Sequence changes at the predicted interface between a 64-residue minibinder and a plant MATH domain protein

The target is the MATH domain and coiled-coil domain-containing protein At3g58250-like isoform X1 from Nicotiana tomentosiformis; the sequence used here may be a single domain of it. MATH domains are widely known as protein-interaction modules. All structures below are computed models, and whether a replacement strengthens, weakens or preserves binding is likewise a computed judgment, not a measurement.

Target sequence: MYLVLKIHQICRNIKLKKFSTHKDKILVSPLSIFNEFWGSYLMKFESFYKLSENGIDMYESNEFEACGYKWKLIIYPNGDDNIEGNDYISVYLAIANDSSLPGGWEANAVFSFFLFNHLCENYLVIRGQVLRFHKVKSKWGFSKFISHKALKEQSDGYLVDDSIIIGAEVFVVKSQ

Starting design: MKRYKVRKVAEIDPENGVTAEQEIIVEDDTPETRKEVAEQIKKSAKKANGVDNAKVTLTFEEIN

Folding the sequences together gives this model.
């Protein structure tokens, strides 16, 4: 909780670099903070619903470092193919560099996803339990991260001028 | 004059240990306020995550 608020204050005080995707007009501003046992990643979509307008069914973030691994966020603006309907946004955390890792690698991680609330000036935090990332299962997440109904509700404070701020925090449990 | 930081936790997938958490500021710690905050979170969990009648935990911390 305090750490999430501190990260947000850092983002507000640091001039974020603008990042244009290959698909033009979709600006994403990333920020990464990490150490040996922990890492975080925030990104601001300047025009979130333009992802669907531009035919983007899946968005992969830049890689970020946490706990000696490289990770990425994967966002499905209208849900991934494994669930029925288009009512939800799905968000996943994935190992980004598995081809560069030694054979038999694994990472046991606790992770949280954040969605900034502009009205409350804090984050909604979706948290899970420890999950094992390995070659066969290198992606974990939440198919029902947030509904479009909740995201579009102006009184809920998540979407402002078609922009959202979404992120993740990762802690890896040492095997020793 | 007193304010409280309320940590709100809703169980959105208990079988897999998944929770939704948020923090708000309120001006009192009364049974009426606790009931109102709990109902707001249950409504939010249904709207946002499709969970009916989510189990909710509230923690109040007084702030100066």
């Amino acid at each position: 909780m305090y750490l999430v608020l501190k990260i947000h204050q850092i983002c507000r005080n640091i001039k974020l670099k603008k990042f244009s995707t290959h698909k033009d007009k979709i600006l994403v501003s990333p920020l990464s903070i990490f150490n040996e046992f922990w890492g975080s990643y925030l990104m601001k979509f300047e025009s979130f619903y333009k992802l669907s307008e531009n035919g983007i069914d899946m968005y992969e973030s830049n890689e970020f470092e946490a706990c000696g691994y490289k990770w990425k966020l994967i966002i499905y603006p209208n849900g991934d193919d494994n669930i029925e309907g288009n009512d939800y946004i799905s968000v996943y955390l994935a190992i980004a560099n598995d081809s560069s890792l030694p054979g038999g690698w694994e990472a046991n991680a606790v992770f949280s996803f954040f969605l900034f609330n502009h009205l409350c000036e804090n984050y909604l935090v979706i948290r899970g339990q420890v999950l094992r990332f390995h070659k066969v299962k290198s992606k974990w997440g939440f198919s029902k991260f947030i509904s479009h109904k909740a995201l579009k509700e102006q009184s809920d404070g998540y979407l402002v001028d078609d922009s959202i701020i979404i992120g993740a925090e990762v802690f890896v449990v040492k095997s020793q | 004059m007193k304010r409280y930081k309320v940590r709100k936790v809703a169980e959105i997938d208990p079988e897999n240990g998944v929770t939704a958490e948020q923090e708000i500021i309120v001006e009192d710690d009364t049974p009426e306020t606790r009931k109102e905050v709990a109902e707001q979170i249950k409504k939010s969990a249904k709207k946002a995550n499709g969970v009916d009648n989510a189990k909710v935990t509230l923690t109040f911390e007084e702030i100066n």

In the starting model, the binder lies against the target with two strands and one helix. Binder strand 2 runs beside the target strand containing V125 and R127. T19 and E21 pair with these two residues, backbone to backbone, while the side chain of E21 packs against V125 and forms a salt bridge with R127. On the same binder strand, V18 packs on target F142, and the backbone of E23 hydrogen-bonds to N122. In the neighboring loop, the backbone of N16 bonds to Q129. Binder strand 1 places I12 on target I126 and leaves R7 close to R127, a meeting of like charges. The binder helix covers a second patch. K47 bonds through its backbone to S147, packs on K149 and A150, and pairs with D156; A48 also bonds to S147, backbone to backbone; the side chain of N49 reaches the backbone of K144 and F145. Each variant below is compared with the parent, meaning the best design up to that point.

What V18S/Q22E produces, where the target is concerned, is much weaker predicted binding. Both positions are on strand 2. S18 still touches F142, and E22 gains packing on L124 and a hydrogen bond to Y158, where Q22 makes only light contact. The listed contacts therefore do not account for the loss. A plausible contributor is the smaller, more polar serine against aromatic F142, but the pair is not separated. The parent stays as it was.

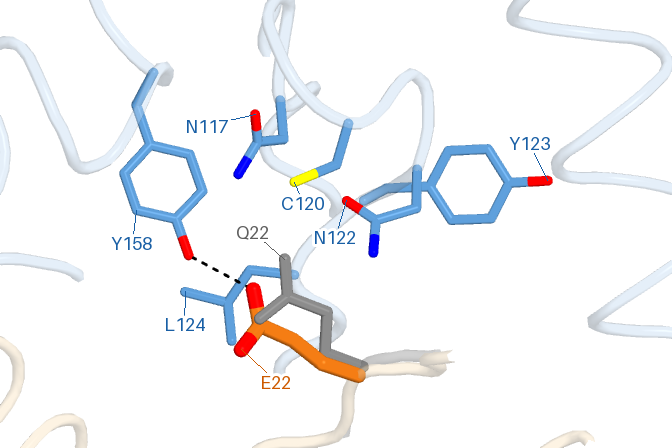
Close-up of Q22E, with the old side chain in gray, the new one in orange and target residues N117, C120, N122, Y123, L124 and Y158 in blue. Each close-up shows one of several predicted models, with close polar atoms joined by dashes; the text goes by what most predictions agree on, which may be fewer bonds.

Consequence of N16F/A20Y: strongly weakened binding, by prediction. In the parent, N16 offers a backbone hydrogen bond to target Q129, and the small A20 sits lightly beside L124, V125 and I126. With both aromatic residues in place, the model no longer settles on a reliable arrangement. The likely difficulty is bulk, though which residue causes it is unresolved. The variant is not carried forward.

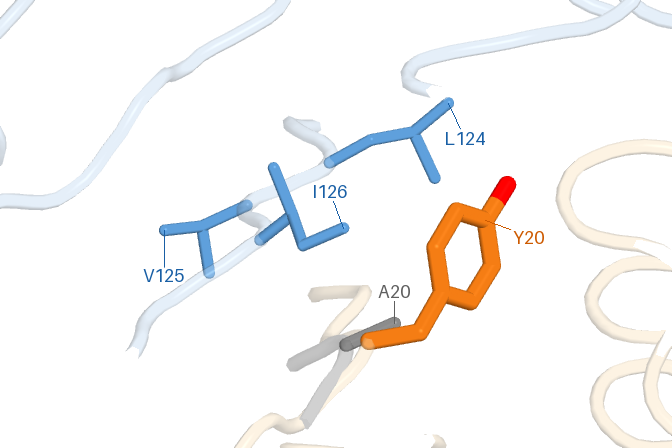
Close-up of A20Y, with target residues L124, V125 and I126.

G17N/E23R within the binding region of the binder is predicted to disfavor binding to the target strongly. G17 lies lightly against R127, G128 and Q129 of the target, and E23 bonds to N122 through its backbone. Neither new residue is placed with confidence. E23R reverses a charge and G17N adds a side chain where there was none; either might disturb the strand, and the variant cannot say which. The parent is retained.

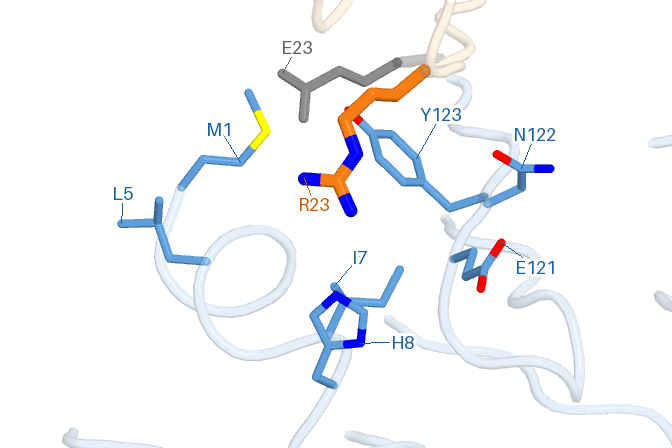
Close-up of E23R, with target residues M1, L5, I7, H8, E121, N122 and Y123.

What G17A/E23Q produces, where the target is concerned, is again much weaker predicted binding. These are gentler replacements at the same two positions, one adding a single methyl group and the other removing a charge at nearly constant size. The binding arrangement is still unreliable in the model. A reversed charge at position 23 is thus not needed for a large loss, but the two changes remain entangled. The parent does not change.

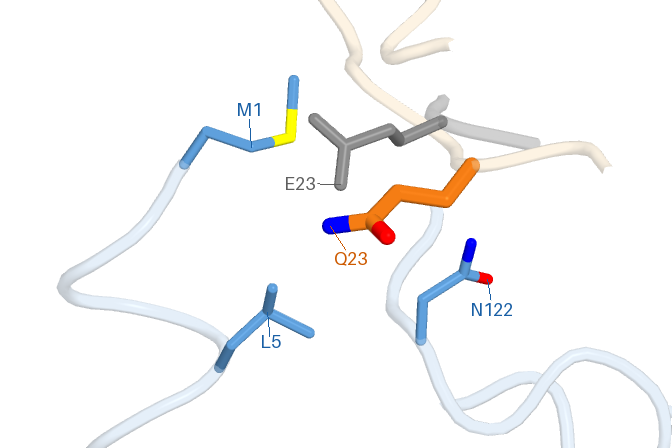
Close-up of E23Q, the variant laid onto the earlier design's pose, with target residues M1, L5 and N122.

Consequence of I12L/E21D: weakened binding, as modelled. L12 keeps the packing on target I126. D21 keeps both the backbone pairing with V125 and the salt bridge with R127, but loses the packing on V125, while Q22 gains packing on L124. The shorter aspartate probably covers V125 less well, although I12L may also contribute. Neither replacement is kept.

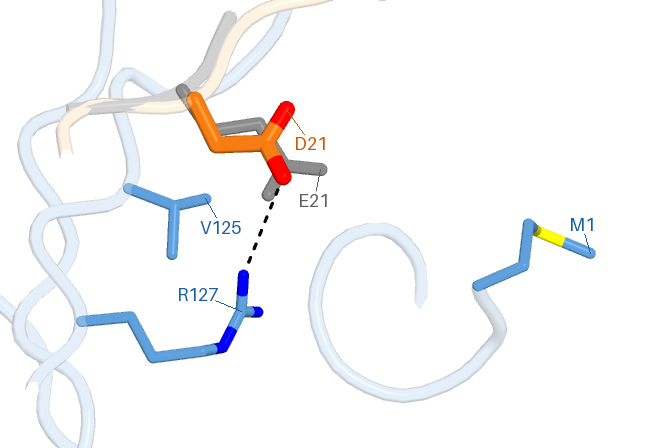
Close-up of E21D, with target residues M1, V125 and R127.

S44I within the binding region of the binder is predicted to favor binding to the target. S44, on the helix, has no steady contact with the target; I44 packs on L124, and Q22 comes to pack on the same leucine. A greasy side chain beside a greasy target residue is a reasonable explanation, and here the replacement stands alone. S44I is carried forward into the new parent.

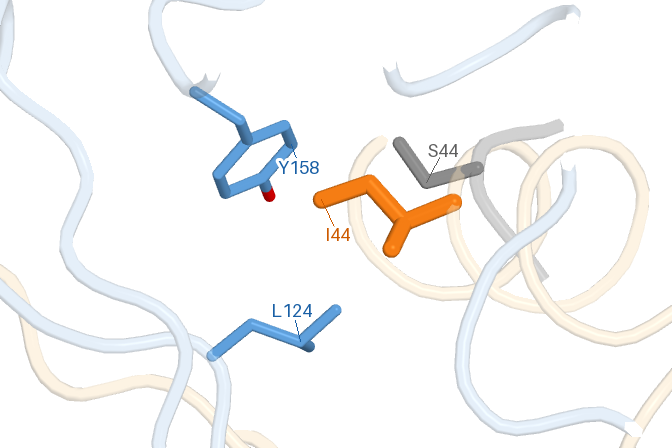
Close-up of S44I, with target residues L124 and Y158.

What N49D produces, where the target is concerned, is much weaker predicted binding. The side chain of N49 hydrogen-bonds to the backbone of target K144 and F145, whereas D49 has no steady contact. Its neighbor K47 also loses its backbone bond to S147 and its packing on K149 and A150. New packing by I24 on C120 and by I44 on I146 does not compensate. It appears that a charged carboxylate cannot stand in for the neutral amide here. The parent keeps N49.

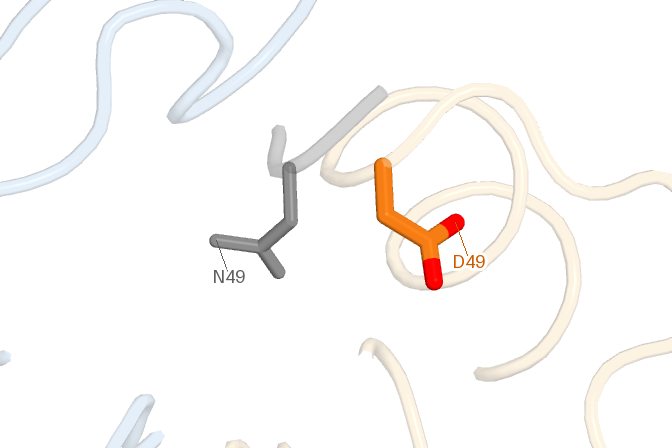
Close-up of N49D, the old binder laid onto the new pose, with no target residue close enough to be drawn.

Consequence of N49F: weakened binding, by prediction. F49 packs on target L124, I126 and F145, and Q22 gains a hydrogen bond to and packing on N122. Against this, the amide's bonds to the backbone of K144 and F145 disappear, as does the packing of I12 on I126 and of Q22 on L124. Added aromatic surface seems not to repay the lost polar contacts. N49 remains in the parent.

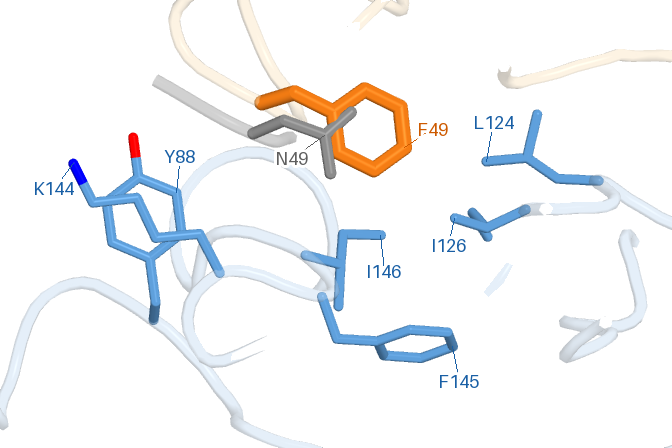
Close-up of N49F, with target residues Y88, L124, I126, K144, F145 and I146.

Q22G/I44Y within the binding region of the binder is predicted to disfavor binding to the target strongly. In the parent, Q22 packs on L124 and hydrogen-bonds to Y158; G22 only grazes Y123. Y44 keeps the packing on L124 and adds A150, and K47 gains a salt bridge with E153, but I12 lets go of I126. Glycine's missing side chain is the more obvious deficit, though tyrosine is not cleared of blame. Neither replacement is adopted.

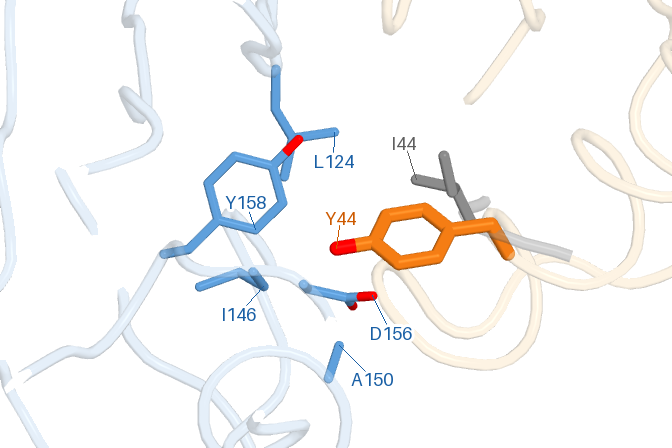
Close-up of I44Y, with target residues L124, I146, A150, D156 and Y158.

What I12E/A20G produces, where the target is concerned, is much weaker predicted binding. I12 packs on target I126, and A20 rests lightly near L124, V125 and I126. The model offers no dependable placement for the pair. Putting a negative charge against I126 is chemically unfavorable, yet the extra flexibility of glycine in a strand could matter as well. The parent is kept.

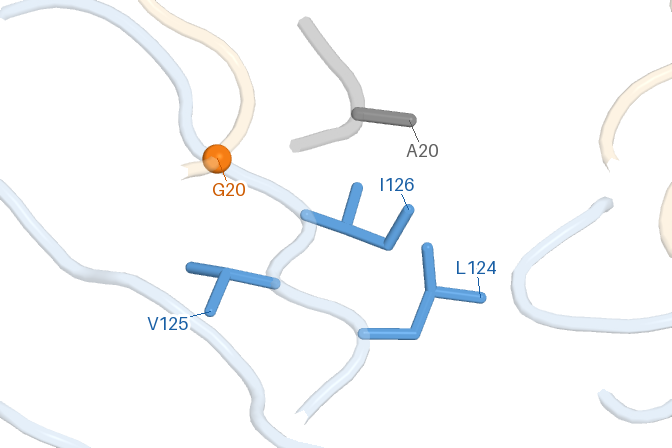
Close-up of A20G, the variant laid onto the earlier design's pose, with target residues L124, V125 and I126.

Consequence of Q22Y: strongly weakened binding, as modelled. The parent's glutamine packs on L124 and hydrogen-bonds to Y158 of the target. With tyrosine in its place, the complex has no trustworthy arrangement. Since this is a lone replacement, the loss belongs to position 22, and the larger aromatic ring probably fits poorly there. Q22 stays.

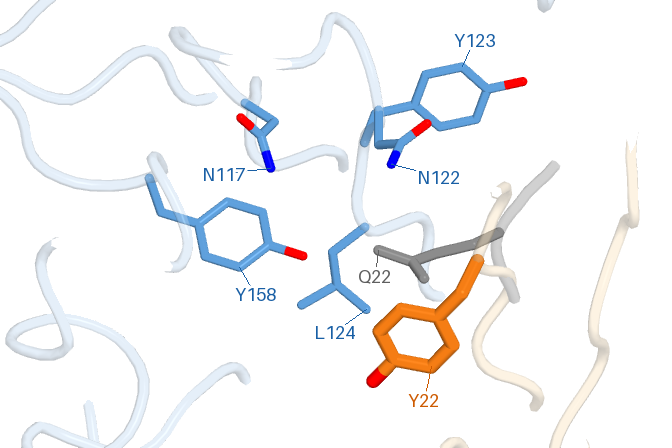
Close-up of Q22Y, with target residues N117, N122, Y123, L124 and Y158.

K47A within the binding region of the binder is predicted to disfavor binding to the target. A47 still bonds to S147 through its backbone, but the packing on K149 and A150 and the salt bridge with D156 are gone. K43 takes up the pairing with D156, while E21, Q22 and A48 each lose a contact. The likely cost is the lysine's long, positively charged side chain, which K43 replaces only in part. The parent retains K47.

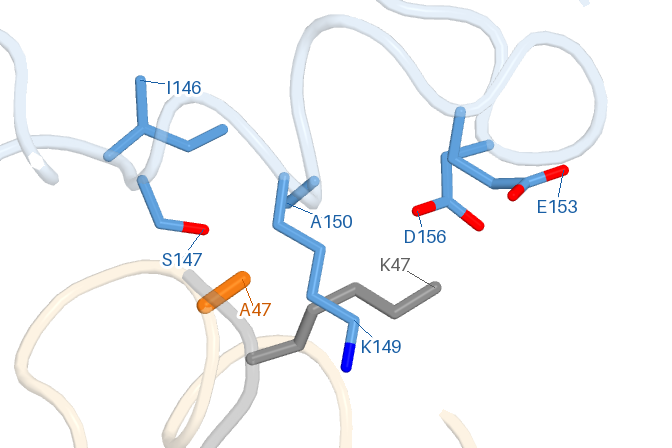
Close-up of K47A, with target residues I146, S147, K149, A150, E153 and D156.

What E21K/N49Y produces, where the target is concerned, is much weaker predicted binding. E21 pairs with target V125 and R127, and N49 bonds to the backbone of K144 and F145; neither new side chain has a reliable position. Lysine brings a positive charge toward positive R127, a probable source of repulsion, while tyrosine removes the amide. Their shares cannot be divided. The parent is unaltered.

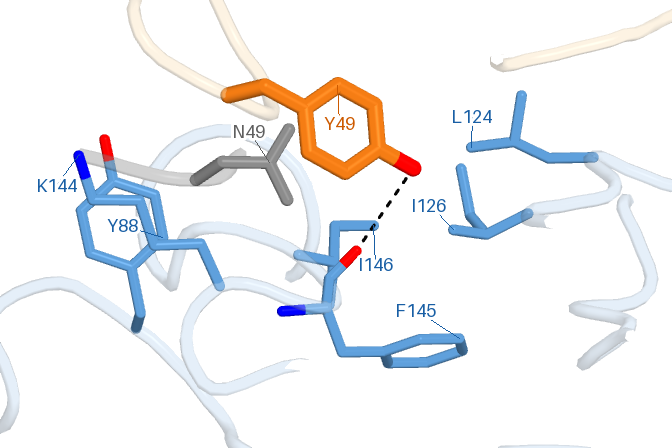
Close-up of N49Y, with target residues Y88, L124, I126, K144, F145 and I146.

Consequence of E21M: strongly weakened binding, by prediction. M21 preserves the backbone pairing with V125 and the packing on it. What goes is the salt bridge with R127, together with the packing of I12 on I126. As a single replacement with similar reach, it suggests that the negative charge near R127 matters in its own right. E21 is retained.

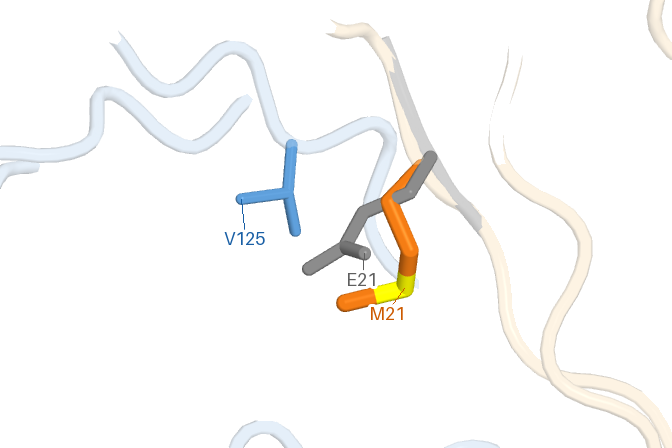
Close-up of E21M, the old binder laid onto the new pose, with target residue V125.

K8R/N49Q, the second of these within the binding region of the binder, is predicted to favor binding to the target. Position 8, on strand 1, has no steady target contact before or after. Q49 keeps a side-chain hydrogen bond to the backbone of F145, though the one to K144 is no longer seen, and I12 loses its packing on I126. Glutamine preserves the amide, which may explain why the site tolerates it; the source of the gain is not evident from the contacts. Both replacements join S44I in the new parent.

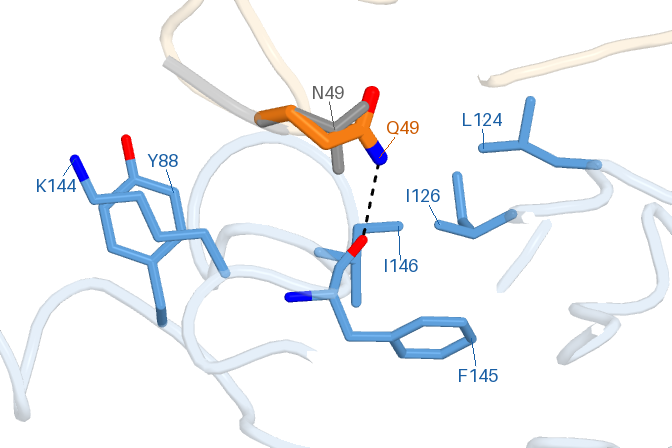
Close-up of N49Q, with target residues Y88, L124, I126, K144, F145 and I146.

What I41M/A45V produces, where the target is concerned, is tighter predicted binding. Both residues are on the helix. M41 comes only lightly near target L124, and V45 has no steady contact. Meanwhile, N16 loses its bond to Q129, Q22 its packing on L124, and A48 its packing on I146. The contacts do not explain the improvement; an effect on the helix itself is possible but unproven. Both replacements are carried forward.

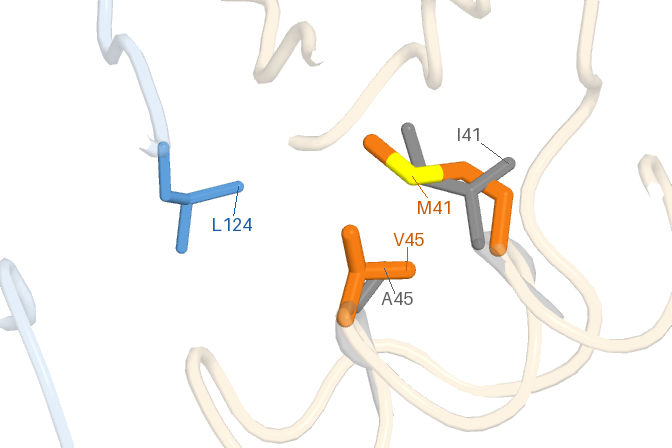
Close-up of I41M/A45V, with target residue L124.

Consequence of K5A/M41R: weakened binding, as modelled. K5, on strand 1, touches nothing on the target, and neither does A5. R41 stays as lightly placed near L124 as M41, while Q49 gains packing on I126. A charged arginine is a poorer partner for leucine than methionine, which may contribute, but K5A cannot be excluded. The parent keeps K5 and M41.

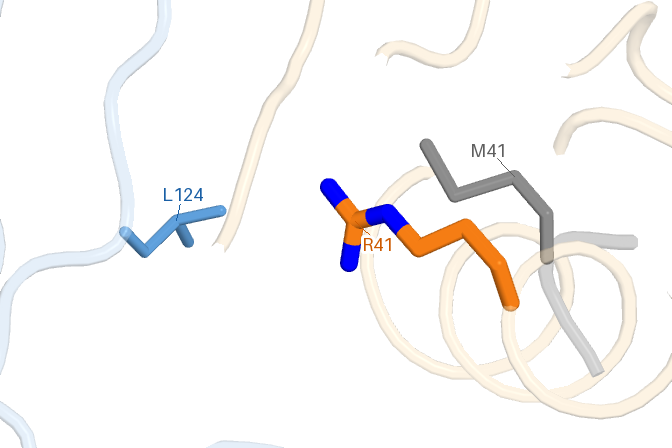
Close-up of M41R, with target residue L124.

Q22S/A48E within the binding region of the binder is predicted to disfavor binding to the target strongly. In the current parent, Q22 lies lightly near N117, C120, N122 and Y123, and A48 bonds to S147, backbone to backbone. The model gives neither new residue a dependable place. Glutamate is much larger than alanine and charged, so crowding at the helix contact is plausible; serine's shorter reach may add to it. Neither is kept.

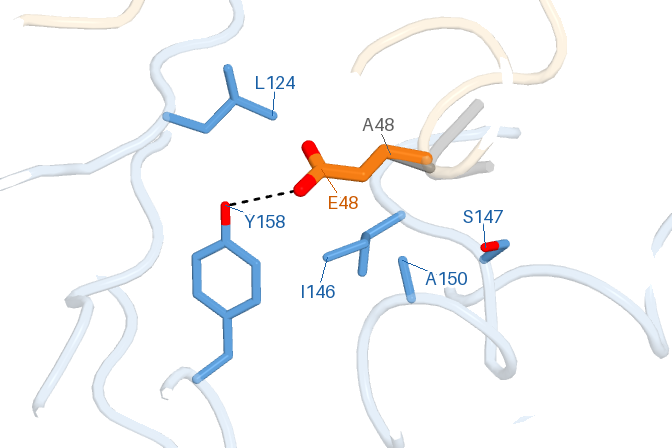
Close-up of A48E, with target residues L124, I146, S147, A150 and Y158.

What E23G/K47F produces, where the target is concerned, is much weaker predicted binding. G23 keeps the backbone bond to N122. F47 keeps its own to S147 and packs on K149, A150 and E153, but cannot form the salt bridge with D156, and E21 loses its packing on V125. The missing positive charge is a likely factor, with glycine's flexibility in the strand another. The parent stands.

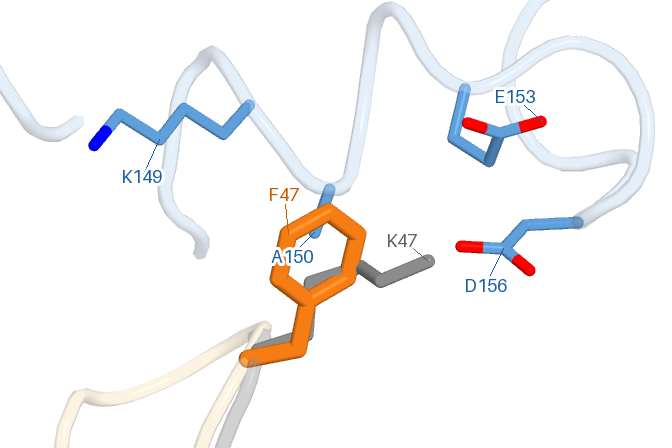
Close-up of K47F, with target residues K149, A150, E153 and D156.

The overall best design is therefore the parent carrying S44I, K8R/N49Q and I41M/A45V, with a large predicted improvement over the starting design.

Final design: MKRYKVRRVAEIDPENGVTAEQEIIVEDDTPETRKEVAEQMKKIVKKAQGVDNAKVTLTFEEIN

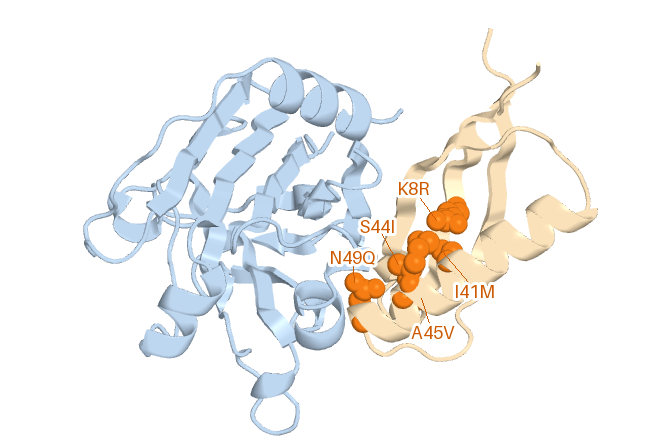
The whole final complex, with the target in pale blue, the binder in pale orange and the side chains that differ from the start as orange spheres.

Taken together, the predictions favor a binder that pairs a strand with target residues V125 and R127 and sets a helix against S147 and its neighbors. On the strand, position 21 favors glutamate: methionine alone costs much, and aspartate and lysine also fare worse, though each in company. The final model no longer lists the salt bridge with R127, so a general match of charge may matter more than one fixed contact. Position 22 favors glutamine, since tyrosine alone is strongly disfavored and glutamate, glycine and serine all appear in losing pairs. Position 12 suits a greasy residue facing I126, and position 18 probably does too, facing F142. G17, A20 and E23 are best left alone, although none was changed by itself.

On the helix, position 47 favors lysine, which can pack on K149 and A150 while pairing with D156. Position 49 favors a neutral amide that reaches the backbone around F145; aspartate and phenylalanine each lower predicted binding alone. Position 44 favors isoleucine near L124, and position 48 appears to need something small. The gains with K8R/N49Q and I41M/A45V belong to the pairs, not to any single member. What the predictions advise against is positive charge opposite R127, loss of positive charge opposite D156, and large aromatic residues on the paired strand. New packing contacts alone are a poor guide: several variants gain them and are still predicted to bind less well.